# Reshaping an antibody against an OTU domain-containing protein

The target, an OTU domain-containing protein from Acidobacteriota: MRSFDHDPIAVGKPNWLPLEMLLAPSECEDYMYMGRAGDIELYKHRWTRRYLNISSDGRCFYRLANGTYIEISRDEAIRHVSS

The starting antibody Fv: VH: EVQLQESGPSLVKPSQTLSLTCSVTGDSITLDDVSWIRKFPGNKLEYMGYITIYGITFYHPSLKSRISITRDTSKNQYYLQLNSVTTEDTATYYCASDDMDVWGAGTTVTVSS VL: DIVLTQSPATLSVTPGDSVSLSCRASQSAGSYLHWYQQKSHESPRLLIKYASKLESGIPSRFSGSGSGTDFTLSINSVETEDFGMYFCQQDRDNLFTFGGGTKLEIK

The two are predicted to dock like this:
């Protein structure tokens, strides 16, 4: 029995602040809090099922299948989660 | 298209561990999330839990002490373990895709002495 | 968690009747409520996503409405193939739940 072990993800108490700093309140309601890897919060879009991953200092990331995070711009992140 | 199929024993004795496998086939078969659901005698459905593409698991609180959902992405297989079963765990078990538009055919498990 | 209460538990109708099945949530589910049909010896079949979005391949006699805590599945002119169980399911949060179901049966 195996699980991904590239980055430890803890679900814990949701931290909505990085998302709220990026998006309007109505847009924030479209996301589920999926946990945190290091200082990166993971938010899953309810409709597209894509992730918006935001560090505590507001930087956006795309997560590769192998668990590696690639920094991307805000516009790229929004485009990814909306497409 | 993606297809899901459950497999495992049809009879398990009380106090044992129920272990089921969900096998995923089809073109480009990377699923986002995989869910496990069961249907009791009497036609009640229970959402048991799911595992995300990142390996994060979410379990129904009533099962949290007994359930484990895992996967082997190299085999496109997802696993359900339910420990310390009783006759109340007799049900038909399903795996389903992320938005639950694709379901396996289900496998019926009876827990009996 | 969000408890979904479906009513009635059983609904007996004649083919051609129009019916409404209710699903009430213990707290707001927003629009994140989905409807499934399950016939004997079959896997559940998704009918409606997000309260009102009809799935591809589902007959247009099915429709869904509601938001928040009050949701309805409507079947306009029930056909013999429609008899079976109907479940609502919510995925507003990470703890997804099903309603207790409504059995649609022939009168």
């Amino acid at each position: 029995m195996r699980s991904f072990d590239h980055d430890p993800i803890a679900v814990g108490k949701p931290n909505w602040l990085p998302l709220e700093m990026l998006l309007a309140p109505s847009e924030c309601e479209d996301y589920m809090y999926m946990g945190r890897a290091g200082d990166i919060e993971l938010y899953k879009h309810r409709w597209t099922r894509r992730y918006l991953n935001i560090s505590s200092d507001g930087r956006c990331f795309y997560r590769l299948a192998n668990g590696t995070y690639i920094e991307i711009s805000r516009d790229e992140a929004i485009r990814h989660v909306s497409s | 298209e993606v297809q899901l199929q459950e497999s495992g024993p049809s009879l398990v004795k009380p106090s044992q561990t129920l272990s089921l496998t969900c096998s995923v086939t089809g073109d480009s078969i990377t699923l986002d999330d995989v869910s496990w659901i069961r249907k009791f005698p009497g036609n009640k459905l229970e959402y048991m839990g799911y595992i995300t593409i990142y390996g994060i698991t979410f379990y129904h609180p009533s099962l949290k002490s007994r359930i484990s959902i895992t996967r082997d992405t190299s085999k496109n297989q997802y696993y359900l373990q339910l420990n310390s079963v009783t006759t109340e765990d007799t049900a038909t078990y399903y795996c389903a895709s992320d938005d639950m538009d694709v379901w396996g055919a289900g496998t019926t498990v009876t827990v009996s002495s | 968690d969000i408890v979904l209460t479906q009513s009635p538990a059983t609904l007996s109708v004649t083919p051609g009747d129009s019916v409404s099945l209710s699903c009430r949530a213990s707290q707001s589910a927003g629009s994140y409520l989905h409807w499934y049909q399950q016939k004997s010896h079959e896997s559940p079949r998704l009918l409606i996503k997000y309260a009102s979005k009809l799935e591809s391949g589902i007959p247009s006699r099915f429709s869904g409405s509601g938001s928040g805590t009050d949701f309805t599945l409507s079947i306009n002119s029930v056909e013999t193939e429609d008899f079976g169980m109907y479940f609502c399911q919510q995925d507003r949060d990470n703890l997804f739940t099903f309603g207790g179901g409504t059995k649609l049966e022939i009168k």

Antibody residues carry H: (heavy) or L: (light), numbered sequentially along each chain; target residues have no prefix.

The site has a greasy patch (I9, V11, M34) and neighboring Y51, covered by CDR-H2. Basic K44 and R49 meet heavy-chain aspartates, while the light chain surrounds the loop bearing R46 and W47, near acidic E29 and D30.

Every structure and binding verdict here comes from prediction, not measurement. Each mutant is built on and compared with the template, the best design so far.

## H:Y54M, H:F58N and L:N94Y

Q: What happens when two rings go and another arrives?

A: The mutant is predicted to bind far worse. In the template, H:Y54 rests against Y51 and R63, H:F58 covers V11 and M34, and L:N94 hydrogen-bonds to the Y33 backbone. No reliable arrangement emerges for the mutant, so the cause is unresolved.

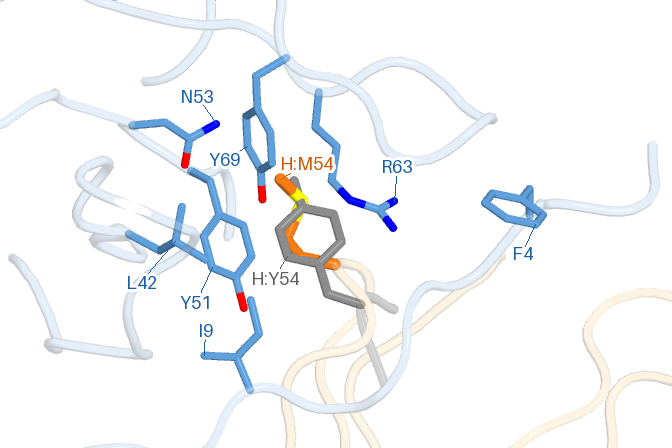
H:Y54M near Y51 and R63, with the old side chain gray, the new one orange and target residues blue. Throughout, dashed lines are the polar contacts of just the one model drawn; the description keeps to bonds found in a majority of the models.

## H:T52S

Q: Does one methyl group matter?

A: The predicted effect is negative. Threonine and serine both just graze M34 and Y51. Elsewhere, L:Y32 leaves W47 and H:R71 nears the like-charged R63, but the local contacts offer no clear explanation.

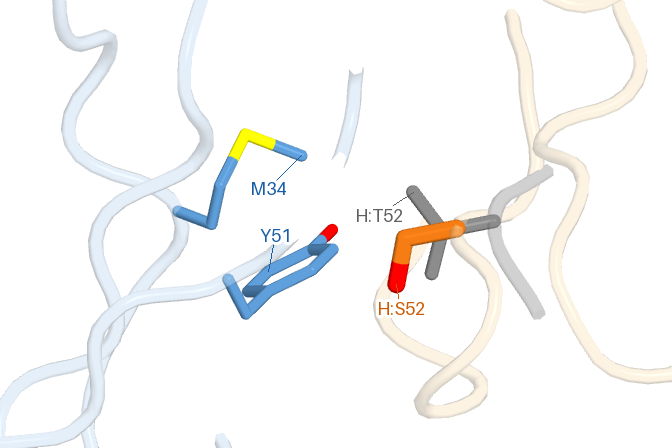
H:T52S beside M34 and Y51.

## L:D91L, L:R92E and L:N94E

Q: How does rearranging the charges of CDR-L3 fare?

A: This mutant is expected to be a weaker binder. The original residues hydrogen-bond to R46 and Y33. In the mutant the antibody docks differently, with L:E92 pairing with R2 and L:E94 touching F4, which apparently does not compensate.

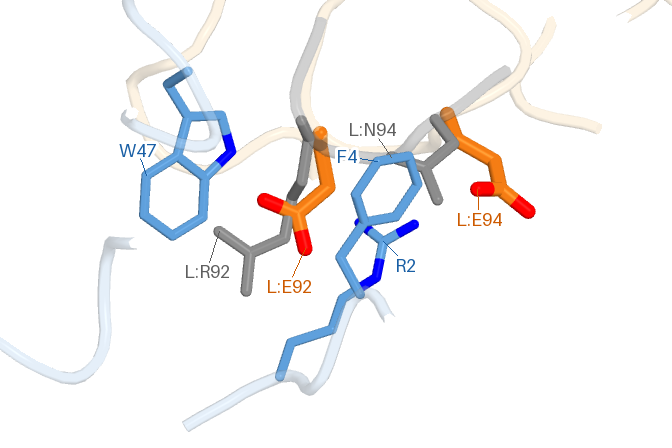
L:R92E and L:N94E with R2, F4 and W47, the old binder overlaid on the new pose.

## H:Y54S, H:D99Q and L:F96L

Q: What if two aromatics shrink and an acid turns neutral?

A: The change is computed to be highly unfavorable. The original side chains meet Y51 and R63, R49, and (faintly) M32, respectively. The mutant cannot be placed with confidence, so no single substitution can be blamed.

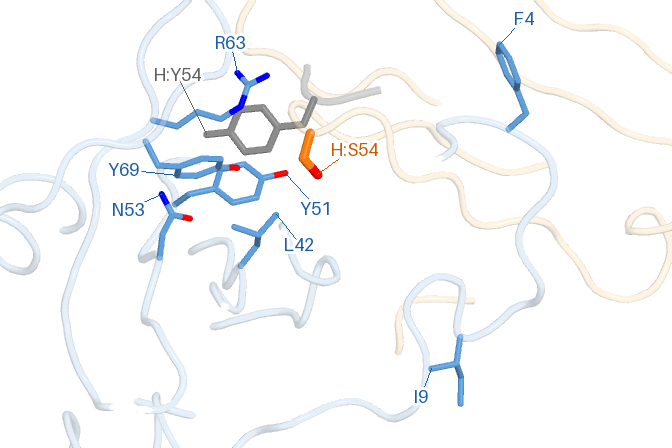
H:Y54S near Y51 and R63.

## H:D33E, H:D99T and L:R92K

Q: What do two charge-preserving swaps and a threonine do?

A: Predicted binding is about unchanged, and the template stays. H:E33 keeps the K44 salt bridge and adds a hydrogen bond to Y51, H:T99 still touches R49, and L:K92 still bonds to R46 through its backbone. Lost contacts with M34 and W47 may offset any gain.

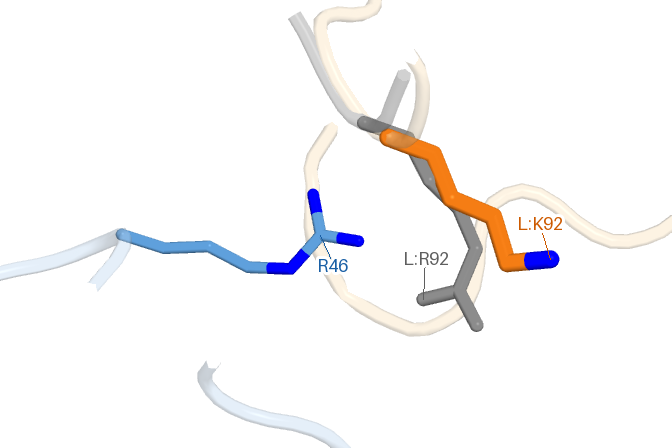
L:R92K beside R46.

## H:I53W, H:Y54L and L:Y50R

Q: How do a tryptophan and two tyrosine replacements fare?

A: The mutant is predicted to bind worse. H:W53 reaches A65, and H:L54 adds I9 to its neighbors Y51 and R63. However, L:R50 loses the tyrosine's hydrogen bonds to R49 and the R46 backbone, and brings positive charge to a basic area, a plausible cost.

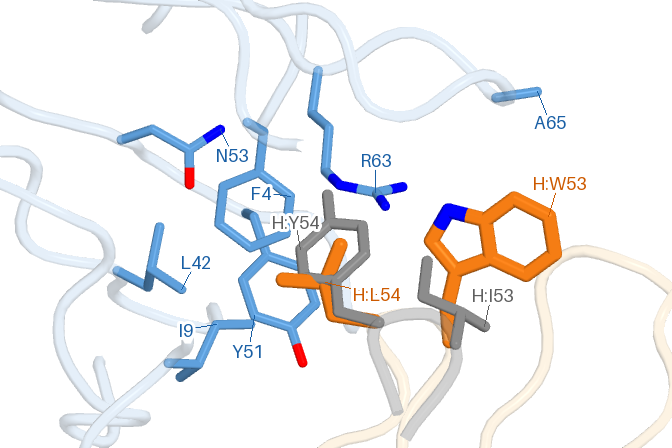
H:Y54L and H:I53W near Y51, R63 and A65.

## L:L95I

Q: What about swapping leucine for its isomer?

A: The predicted effect is positive, and L:L95I joins the template. Neither residue steadily touches the target, and packing against R49 and W47 is lost elsewhere, so contacts do not explain the gain. Isoleucine might subtly reshape CDR-L3.

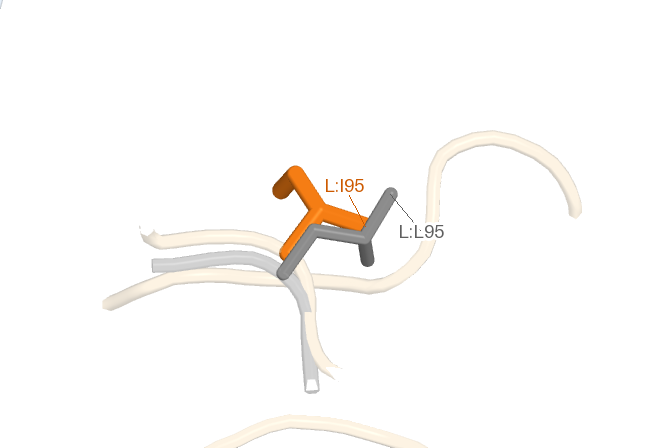
L:L95I, with no target residue close enough to draw.

## L:Y50F, L:D93H and L:N94W

Q: Can the light chain trade polar groups for rings?

A: The mutant is expected to be a much weaker binder, and modelling finds no dependable complex. The substitutions remove the L:Y50 hydroxyl and L:N94 amide, whose bonds to the R46 and Y33 backbones may matter. L:D93 only brushes M32 in the template.

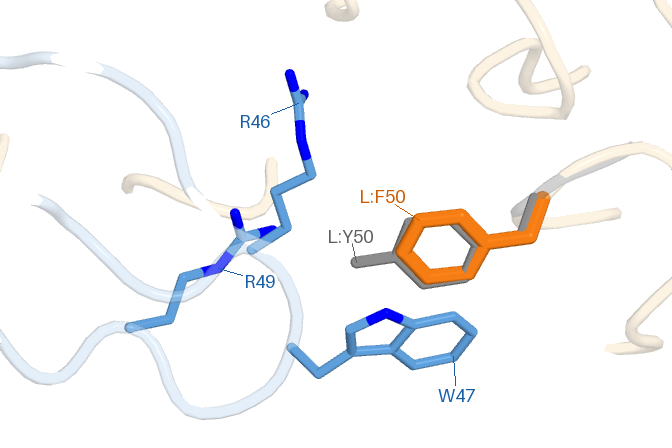
L:Y50F near R46, W47 and R49, the mutant overlaid on the template's pose.

## H:I56A, H:F58T and L:Y32L

Q: What follows from three smaller side chains?

A: The predicted effect is strongly negative. H:A56 and H:T58 largely abandon I9, V11 and M34, probably leaving that greasy patch poorly covered. L:L32 keeps R46 but loses a hydrogen bond to the E29 backbone. The antibody shifts, breaking CDR-L3 bonds to R46 and Y33.

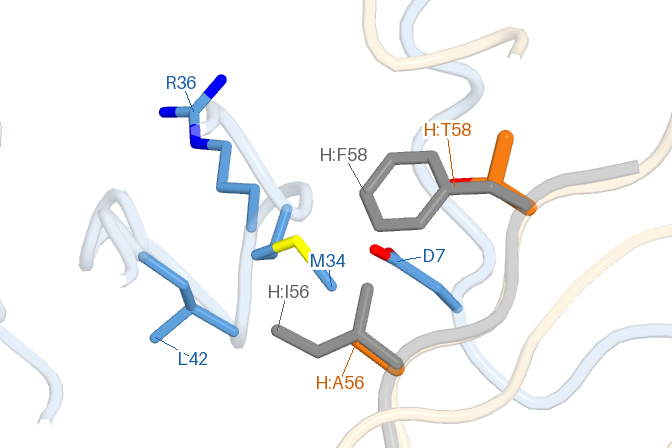
H:I56A and H:F58T with D7 and M34, the old binder overlaid on the new pose.

## H:F58L, L:K53A and L:R92W

Q: What if the heavy chain loses a ring and the light chain gains one?

A: Predicted binding is far worse, and the antibody shifts position. H:L58 no longer holds V11 and M34, suggesting leucine lacks the reach. L:A53 gives up a faint W47 contact, while L:W92 retains the backbone bond to R46.

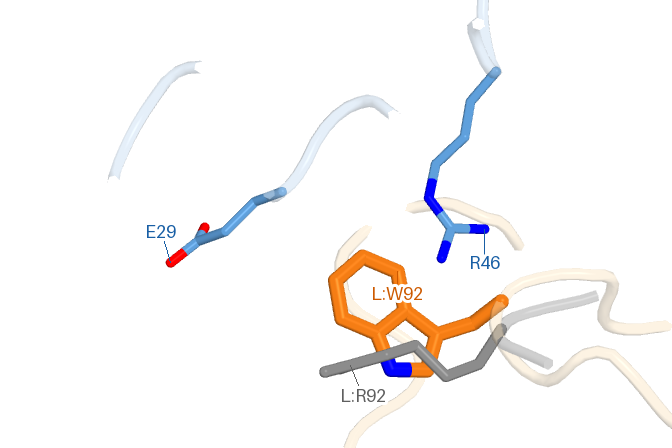
L:R92W near E29 and R46.

## H:D33Y, H:F58Y and L:Y32N

Q: How do two new tyrosines and an asparagine fare?

A: They are computed to be very unfavorable, with no trustworthy docking. Possible costs include removing the acid paired with K44, bringing a hydroxyl toward V11 and M34, and taking a ring away from R46.

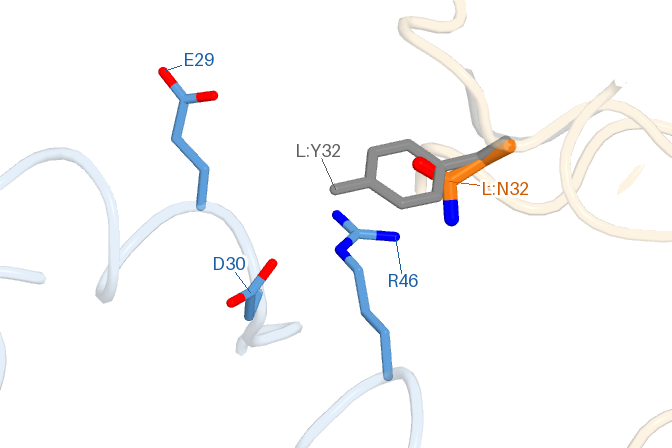
L:Y32N near E29, D30 and R46, the mutant overlaid on the template's pose.

## H:D99M, L:G30R and L:R92Y

Q: What if an arginine moves and methionine replaces an acid?

A: The mutant is expected to be a stronger binder and becomes the template. Where glycine made no steady contact, L:R30 forms a salt bridge with E29 and bonds to its backbone. L:Y92 lies against R46, keeping the backbone bond without the like charge. H:M99 trades a salt bridge with R49 for packing, and L:D91 now pairs with that arginine. Better charge matching is a likely reason, though no substitution is isolated.

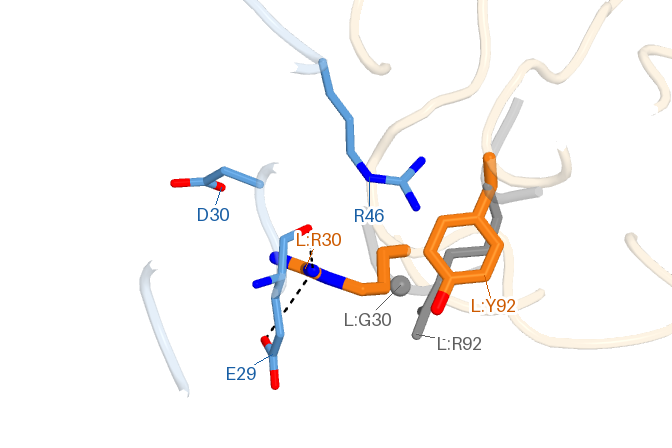
L:R92Y and L:G30R with E29, D30 and R46.

## L:Y32N, L:Y50G and L:Y92F

Q: What happens when three light-chain tyrosines are replaced?

A: The predicted effect is negative. L:N32 and L:F92 preserve their predecessors' contacts, but L:G50 loses the bond to the R46 backbone and most contact with W47, making it the likeliest cause. Contacts with M32 also disappear.

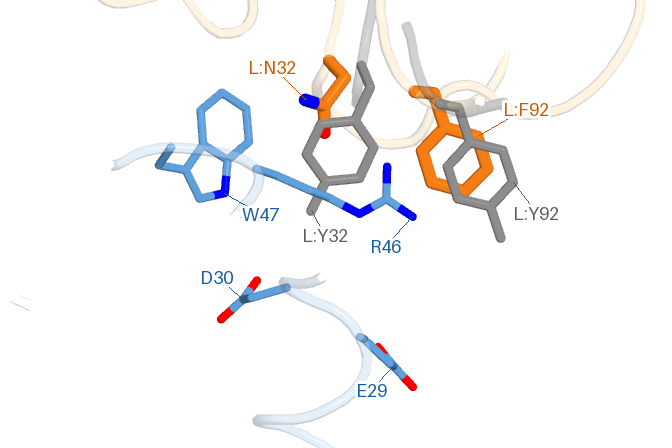
L:Y32N and L:Y92F near R46 and W47.

## H:I53Q, L:Y32F and L:N94H

Q: What do glutamine, phenylalanine and histidine bring?

A: The predicted effect is roughly neutral, so the template stands. Each keeps its predecessor's partners: H:Q53 has Y51 and R63, L:F32 has R46 and W47, and L:H94 has M32 and the Y33 backbone. Elsewhere, L:R30 switches its salt bridge to D30, and L:Y50 loses its bond to R46.

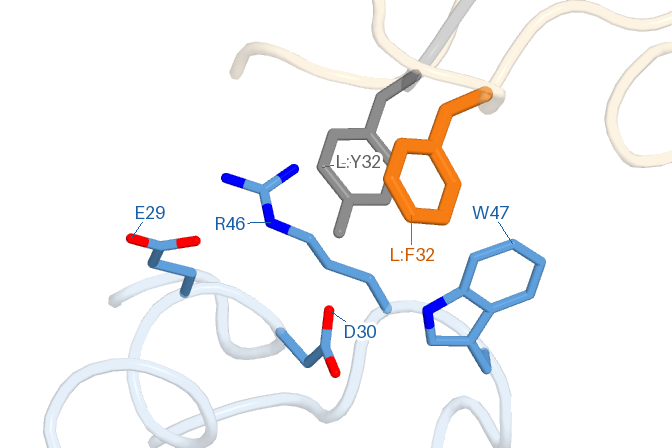
L:Y32F near R46 and W47.

## H:D33T, H:I56L and L:Y32L

Q: How do a threonine and two leucines compare?

A: The mutant is predicted to bind much worse, and its placement is uncertain. H:D33T removes the acid that engages K44 and Y51, and L:Y32L removes the ring against R46 and W47. H:I56 only skims I9, M34 and L42 in this template. Their separate effects are unknown.

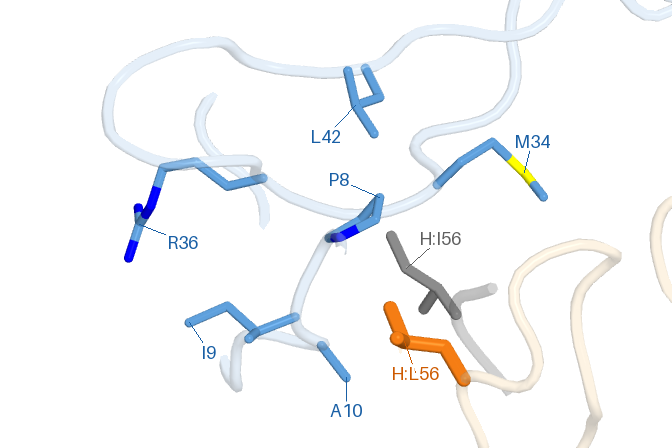
H:I56L near I9, M34 and L42.

## H:Y54P, L:S31D and L:D91E

Q: What do a proline and two acidic substitutions do?

A: The change is computed to be favorable, and all three are kept. H:P54 stays against L42 and Y51, gives up R63 and N53, and may stiffen its loop. The longer L:E91 keeps the R49 salt bridge, and its backbone bonds to R46. L:D31 has no steady partner, while L:Y50 regains a hydrogen bond to R49. The credit cannot be divided.

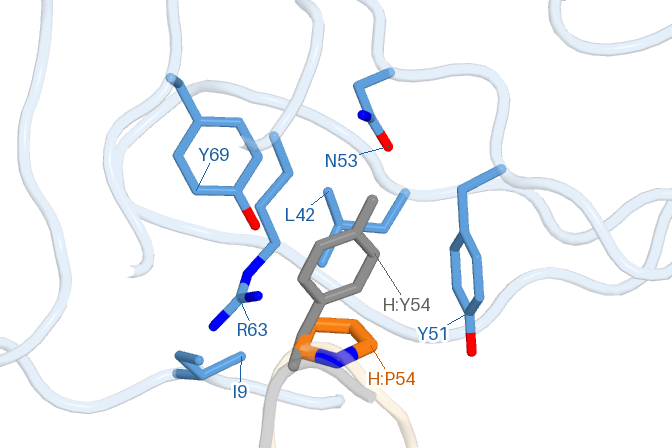
H:Y54P near L42, Y51 and R63.

## What this target wants

The best design overall: VH: EVQLQESGPSLVKPSQTLSLTCSVTGDSITLDDVSWIRKFPGNKLEYMGYITIPGITFYHPSLKSRISITRDTSKNQYYLQLNSVTTEDTATYYCASDMMDVWGAGTTVTVSS VL: DIVLTQSPATLSVTPGDSVSLSCRASQSARDYLHWYQQKSHESPRLLIKYASKLESGIPSRFSGSGSGTDFTLSINSVETEDFGMYFCQQEYDNIFTFGGGTKLEIK

It carries H:Y54P, H:D99M, L:G30R, L:S31D, L:D91E, L:R92Y and L:L95I. It is predicted to bind far better than the start, with a confidently modelled interface.

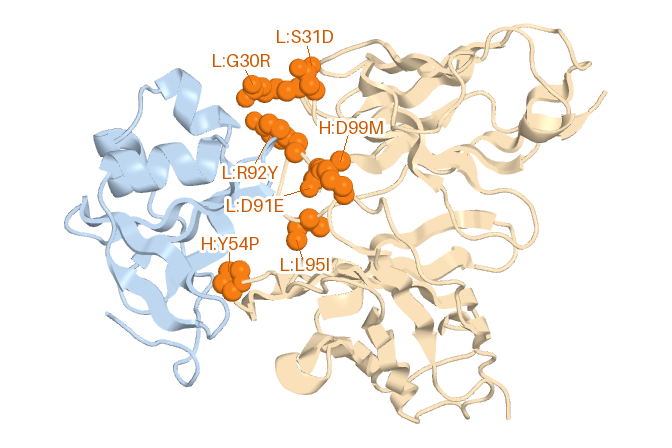
The final complex, target pale blue and binder pale orange, with changed side chains as orange spheres.

Most substitutions came in groups, so these lessons are inferences. The predictions favor complementary charges: acids at H:33, H:98 and L:91 for K44 and R49, and arginine at L:30 for E29 or D30.

They also favor hydrophobic cover from H:I56 and H:F58 over I9, V11 and M34, with compact proline fitting at H:54. Around R46 and W47, they prefer tyrosine at L:50 and L:92 and an aromatic at L:32. At L:94, asparagine or histidine can bond to the Y33 backbone.

Avoid replacing H:F58 or L:Y50, removing the acid at H:33, or putting tyrosine or tryptophan at L:94: every mutant that does so is predicted to bind worse. Even trimming H:T52 to serine is computed to be unfavorable.